The target was the 50S ribosomal protein L11 methyltransferase from Xanthomonadaceae.

Target sequence: ERLGGGDVLDFGCGSGILALAALKLGAVYAVGVDNDPQALLASRENALRNRVAERLEVYLPAEAPVRRYPVVVANILASTLVALAERLAGYVAPGGRLALSGILRGEEEEVLRCYAVWLDVLGCEEEDGWIRIDGVRRC

Starting minibinder sequence: MSEVEELYEKKKRELAIIMRLFPENMGEEEIEEAIRRLAEVLRNLIRPEAGSEEEVEEFERRFIEEMLRAFSR

In silico complex, binder last:
């Protein structure tokens, strides 16, 4: 069974760990987006090392395909999550899943308030002072 | 905290978010299999920073134990 039934977007992908994890867990295809060209290179190299390179494409934000995904993950700073909320929510297909991390304890209320416009929140969990939030895009 | 310990904790937190994207009705065996597949990703990311293969294996065992505790029923 595929993770989320199809494709995953990893926004702010860095080394590509979340995209790679999604592919290992059954995602059909992954797209990584990062504004650092070295992150794009690292993601491709890690995909080769993990033998999933043919199922990953990476892009700078301006070059990323304009489309929706059944699953979107973003591990970036809370201020960036808030600033880009409309764009990130816009990547999520109706009924799709969004997972957010990179949020410090104390920052989660602003992020939750911002994303409640688009999401039914399913969880907000803390681990070692870091917050992760997940939810479903309302149709 | 050492550099490899920091890397481990960061990667564990990141990989935990993927677990929240699975259907809520996933069975115990499916959860365990998912965690073991994530452990393979973790192992490959830790290895360059670890002092030995034994240390890599120790982090892998720890990851599986901690994730099962967090996500199993």

All complex structures were predicted, and every effect on binding was computed from those models rather than measured.

With R20A and F22Y together, predicted binding came out about equal to that of the starting design, which remained the baseline. On the binder's first helix, R20 had formed salt bridges with target E125 and D134 while lying close to the like charge of target R132. Alanine gave up both attraction and repulsion, which may have offset each other. In the following loop, tyrosine kept the contact with target L25 and added target R2.

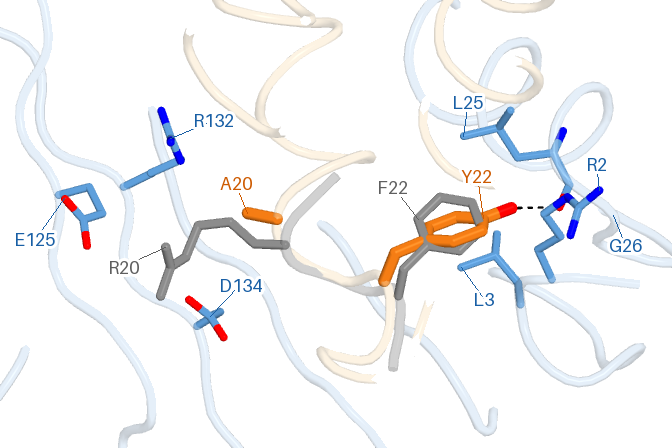
R20A and F22Y near target R2, L25, E125, R132 and D134, with old side chains gray, new ones orange and target residues blue. Each close-up shows one of several predicted models, with close polar atoms joined by dashes; the description keeps to bonds found in a majority of the models.

After L21I, the binder showed roughly the same computed affinity as the baseline, and leucine stayed. At the end of the first helix, it had rested against target V71 and A99, both on strands. Isoleucine reached only V71, but apparently served this hydrophobic surface about as well.

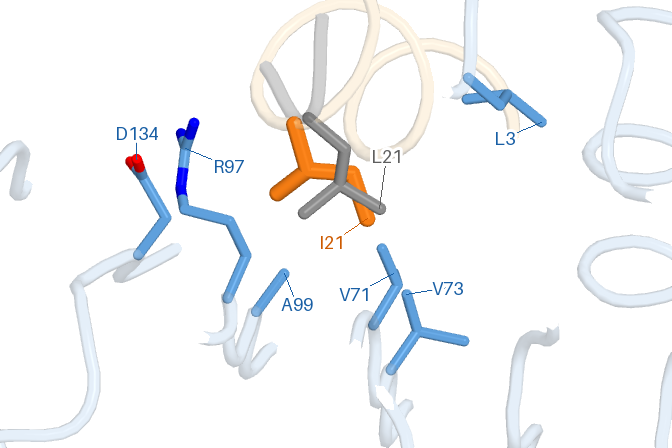
L21I beside target V71, V73, R97 and A99.

The design containing F22Y alone was predicted to bind with essentially unchanged tightness and was not kept. Phenylalanine had touched target L25, whereas tyrosine also reached target R2 and L3. Spreading the aromatic side chain over more of this surface brought no evident benefit.

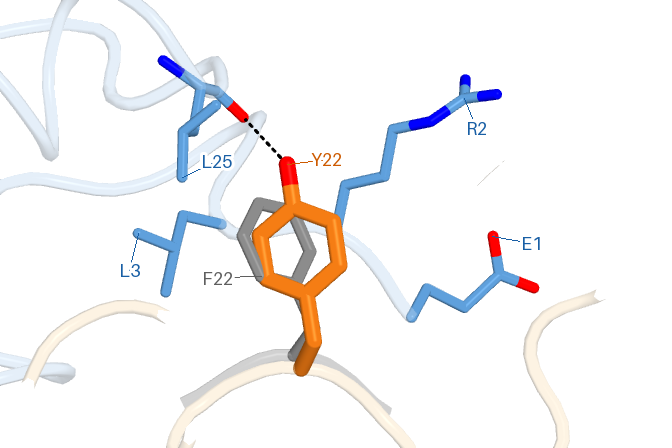
F22Y beside target R2, L3 and L25.

With F22L, predicted binding came out stronger, and this design became the baseline. Leucine lay against target R2 instead of L25. Nearby, binder L21 shifted from target V71 to R97, and binder R37 settled against target K24, though it also approached the positive charge of target R2. The smaller loop residue may have let its neighbors seat better than either aromatic ring did.

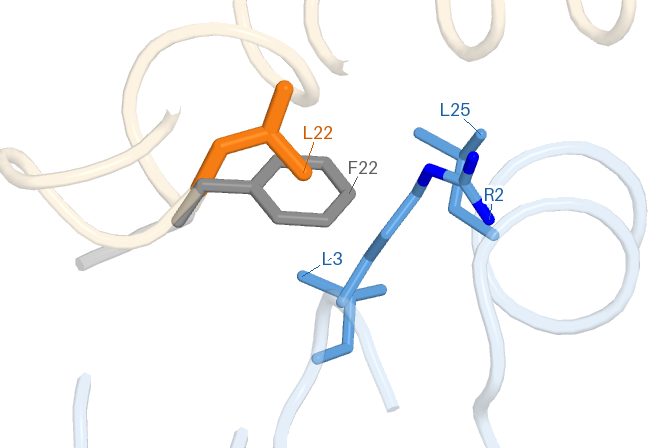
F22L beside target R2, L3 and L25.

After P48Q, the binder showed a gain in modelled affinity, and the substitution was carried forward. Proline, in the second helix, had only grazed target R49. Glutamine packed against that arginine and hydrogen-bonded to target N46. Its long, polar side chain probably suited this patch, and removing proline may also have helped the helix. The gain came even though binder E14 lost touch with target I17, and binder L45 with target N46.

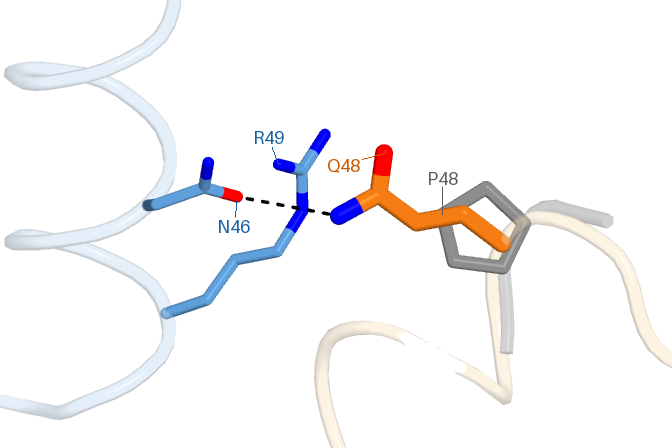
P48Q beside target N46 and R49.

The design containing L38Y was predicted to bind far more loosely and was discarded. Leucine, in the second helix, had fitted against A21 and L25 on a target helix. With tyrosine, the binder could not be placed reliably, so there were no new contacts to interpret. A large ring with a polar tip was plausibly too much for this close hydrophobic fit.

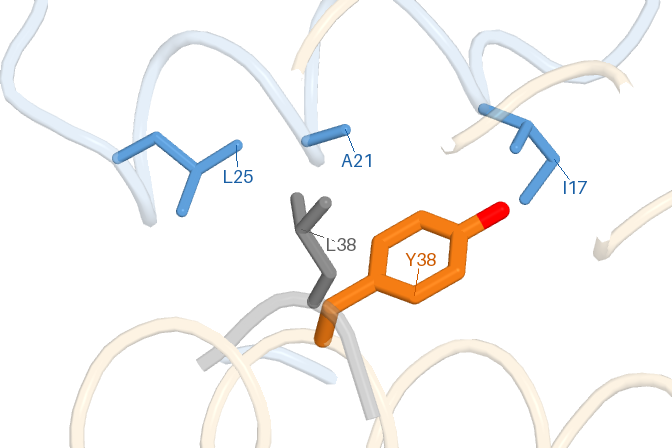
L38Y with target I17, A21 and L25.

With R13V, computed binding came out weaker than for the baseline, which stood. From the first helix, arginine had lain against target E127 and W130 and formed a salt bridge with target D128. Valine scarcely reached E127 and W130 and could not pair with a charge. Those losses may have contributed, as may the poor fit of a beta-branched residue in a helix.

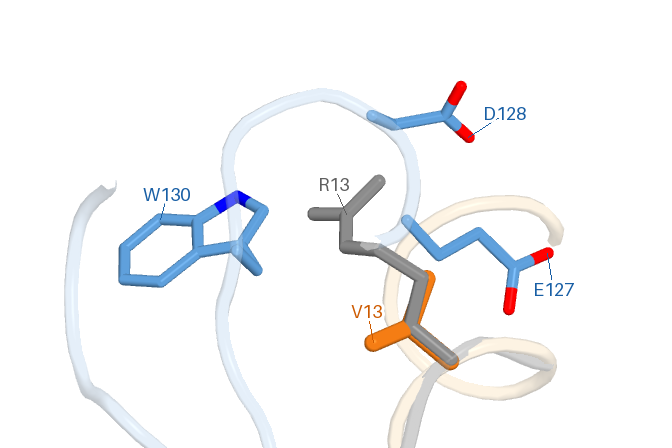
R13V beside target E127, D128 and W130.

After R20W, the binder showed a loss in predicted affinity, so arginine stayed. Tryptophan leaned on target R132 but gave up the salt bridges to target E125 and D134 and the backbone hydrogen bond to target R97. Binder R13, E14 and I17 also lost some packing. Since alanine had been tolerated here alongside F22Y, a bulky ring disturbing the first helix seemed a likelier cause than the missing charge.

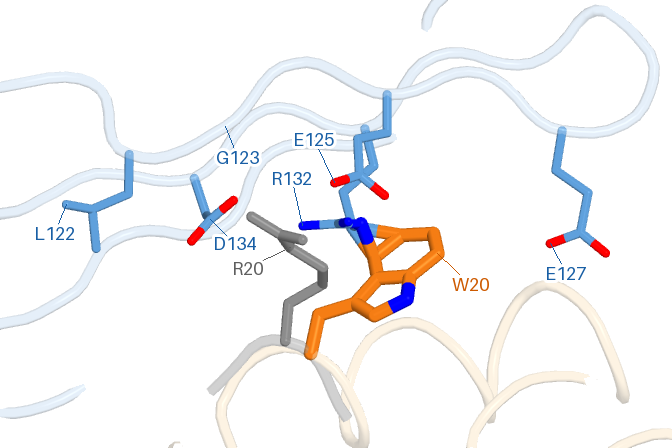
R20W beside target E125, R132 and D134.

The design containing E33F bound more loosely in the prediction and was dropped. Glutamate, on the second helix, had hardly touched target R2, and phenylalanine packed against it. However, binder I18 came away from target L25, and binder R37 lost its hydrogen bond to the backbone of target K24. The new contact apparently cost more valuable ones.

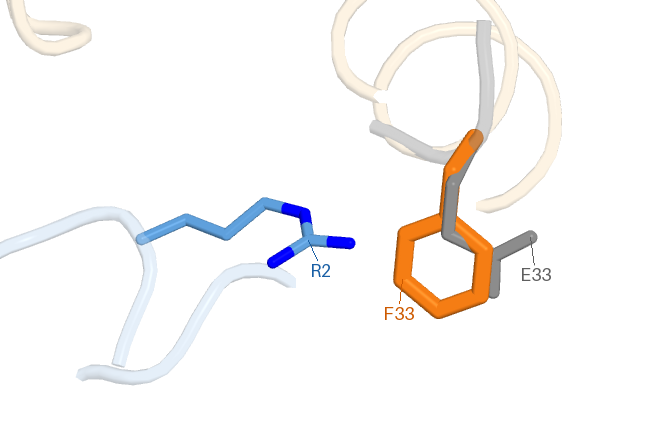
E33F beside target R2.

With A16P and A34K, predicted binding came out weaker, and neither was kept. Proline, like alanine, only brushed target E127 and R132, while lysine preserved the contact with target L25. Binder R13 and E14 lost packing against target E127 and N75, respectively, although other contacts formed. Proline could have strained the first helix, or lysine could have placed a charge against a hydrophobic surface; the pair did not separate these effects.

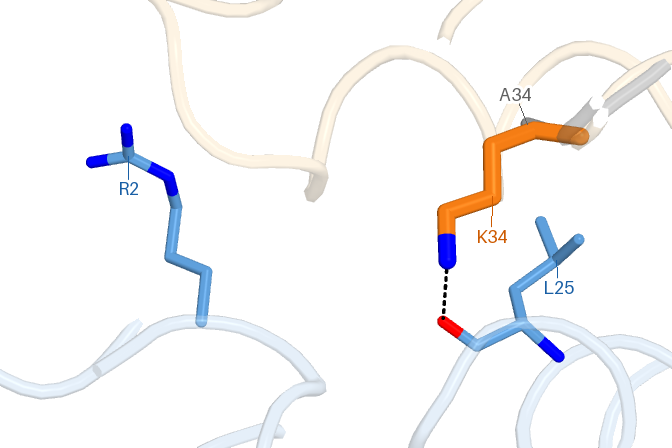
A34K beside target R2 and L25.

After L22Y, the binder showed lower computed affinity than the baseline, and leucine was retained. Both side chains touched target R2, but with tyrosine, binder E14, M26 and V41 lost their packing against target N75, R2 and L20, respectively. This fitted the earlier suggestion that an aromatic ring in the loop seated the binder less well.

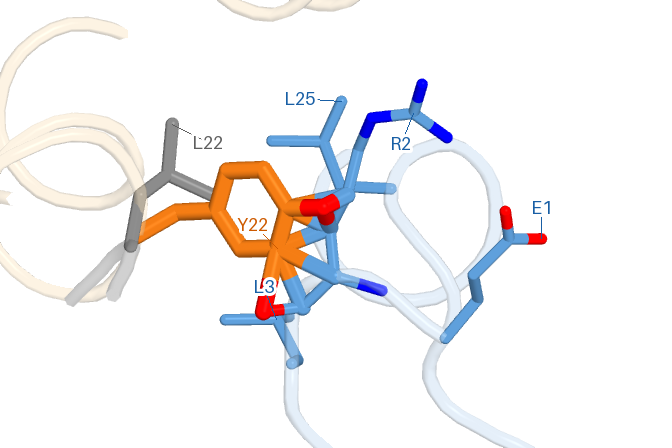
L22Y beside target E1, R2, L3 and L25.

The design containing R13A and L45F was predicted to bind more tightly and became the baseline. On the second helix, L45 had touched only target I17, whereas phenylalanine spread across target S15, I17, L20 and N46. Alanine gave up the arginine's contacts, including the salt bridge to target D128, and binder E9 no longer sat near that like charge. Binder E14 traded its hydrogen bond with target N75 for contact with target I17. The ring's broader packing was an attractive explanation, but neither substitution was tested alone.

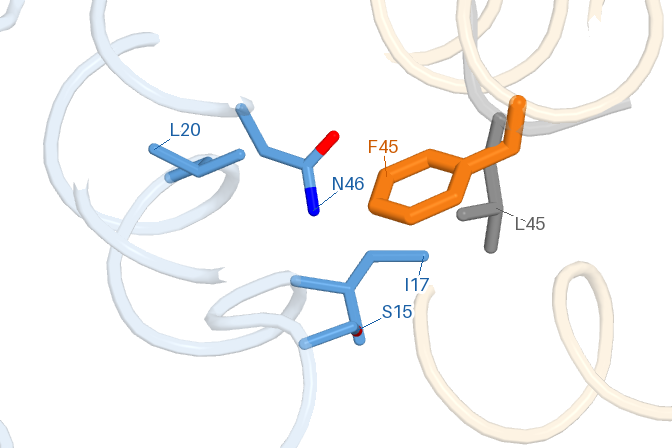
L45F among target S15, I17, L20 and N46.

With K11I, modelled binding came out weaker, so lysine stayed on the first helix. Both residues packed against target I17. Elsewhere, binder E14 regained its hydrogen bond to target N75, and binder I17 replaced binder R20 against target R132. These contacts did not explain the loss.

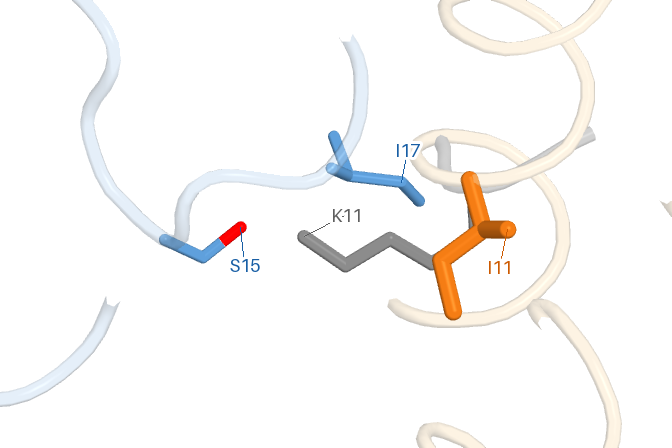
K11I beside target S15 and I17.

After E14L and L21V, the binder showed a drop in expected affinity, and the baseline held. Leucine kept the glutamate's contact with target I17 and added the polar target N75, while valine touched target V71 and R97 instead of A99. Binder L22 and R37 lost packing against target L25 and K24, respectively. Either a nonpolar group beside asparagine or the shorter reach of valine could have been responsible.

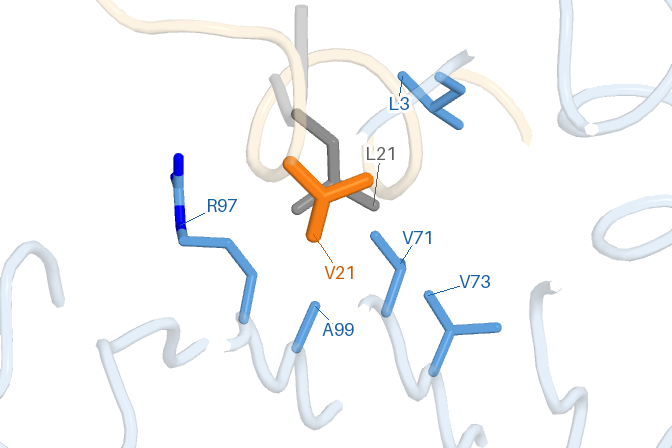
L21V beside target V71, V73, R97 and A99.

The design containing R20A alone was predicted to bind about as tightly as the baseline and was not adopted. By this stage, arginine had no salt bridges and lay against the similarly charged target R132. Alanine removed that contact, and the backbone at binder positions 20 and 21 hydrogen-bonded to target R97. The arginine side chain thus seemed to contribute little overall.

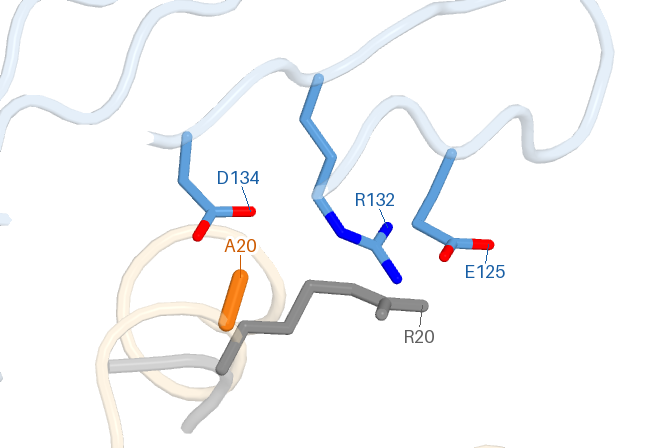
R20A beside target E125, R132 and D134.

With K11R and L15H, predicted binding came out far weaker, and both were discarded. Both first-helix positions still touched target I17, but binder R37 lost its hydrogen bond to the backbone of target K24 and its packing against target L25. Putting polar histidine in place of leucine against an isoleucine was a plausible cause, though an effect of the arginine could not be excluded.

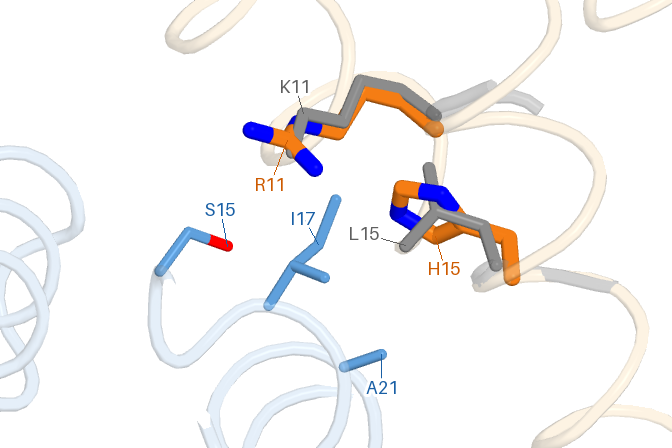
K11R and L15H beside target S15, I17 and A21.

The best design overall carried R13A, F22L, L45F and P48Q. It was predicted to bind far better than the starting design, with a confidently modelled interface.

Final sequence: MSEVEELYEKKKAELAIIMRLLPENMGEEEIEEAIRRLAEVLRNFIRQEAGSEEEVEEFERRFIEEMLRAFSR

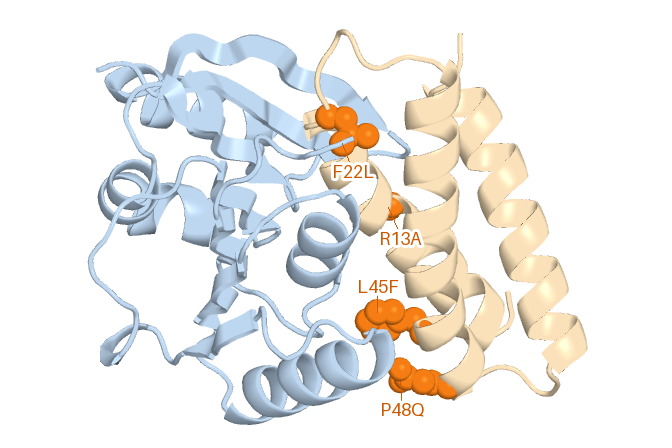
The whole final complex, with the target pale blue, the binder pale orange and the side chains that differ from the start as orange spheres.

Taken together, the predictions favored a binder that covered the hydrophobic target helix bearing I17, L18, L20, A21 and L25. Binder K11, E14, L15 and F45 surrounded target I17, while binder I17, I18, A34 and L38 supplied aliphatic packing along that helix. Binder position 21 reached the target strands and accepted leucine or isoleucine. Leucine was preferred to an aromatic residue at binder position 22, whereas phenylalanine at 45 was favored in combination with alanine at 13.

Polar side chains suited the flanks, where binder R37 engaged target E1 and the backbone of target K24, and binder N44 hydrogen-bonded to target N50. Glutamine was preferred to proline at binder position 48, although its contacts did not persist in the final model. Salt bridges from binder positions 13 and 20 appeared dispensable.

On the binder, the predictions disfavored tyrosine at 38 most strongly among single substitutions, along with tryptophan at 20, phenylalanine at 33 and beta-branched residues at 11 and 13. They also argued against the pairs A16P with A34K, E14L with L21V, and especially K11R with L15H.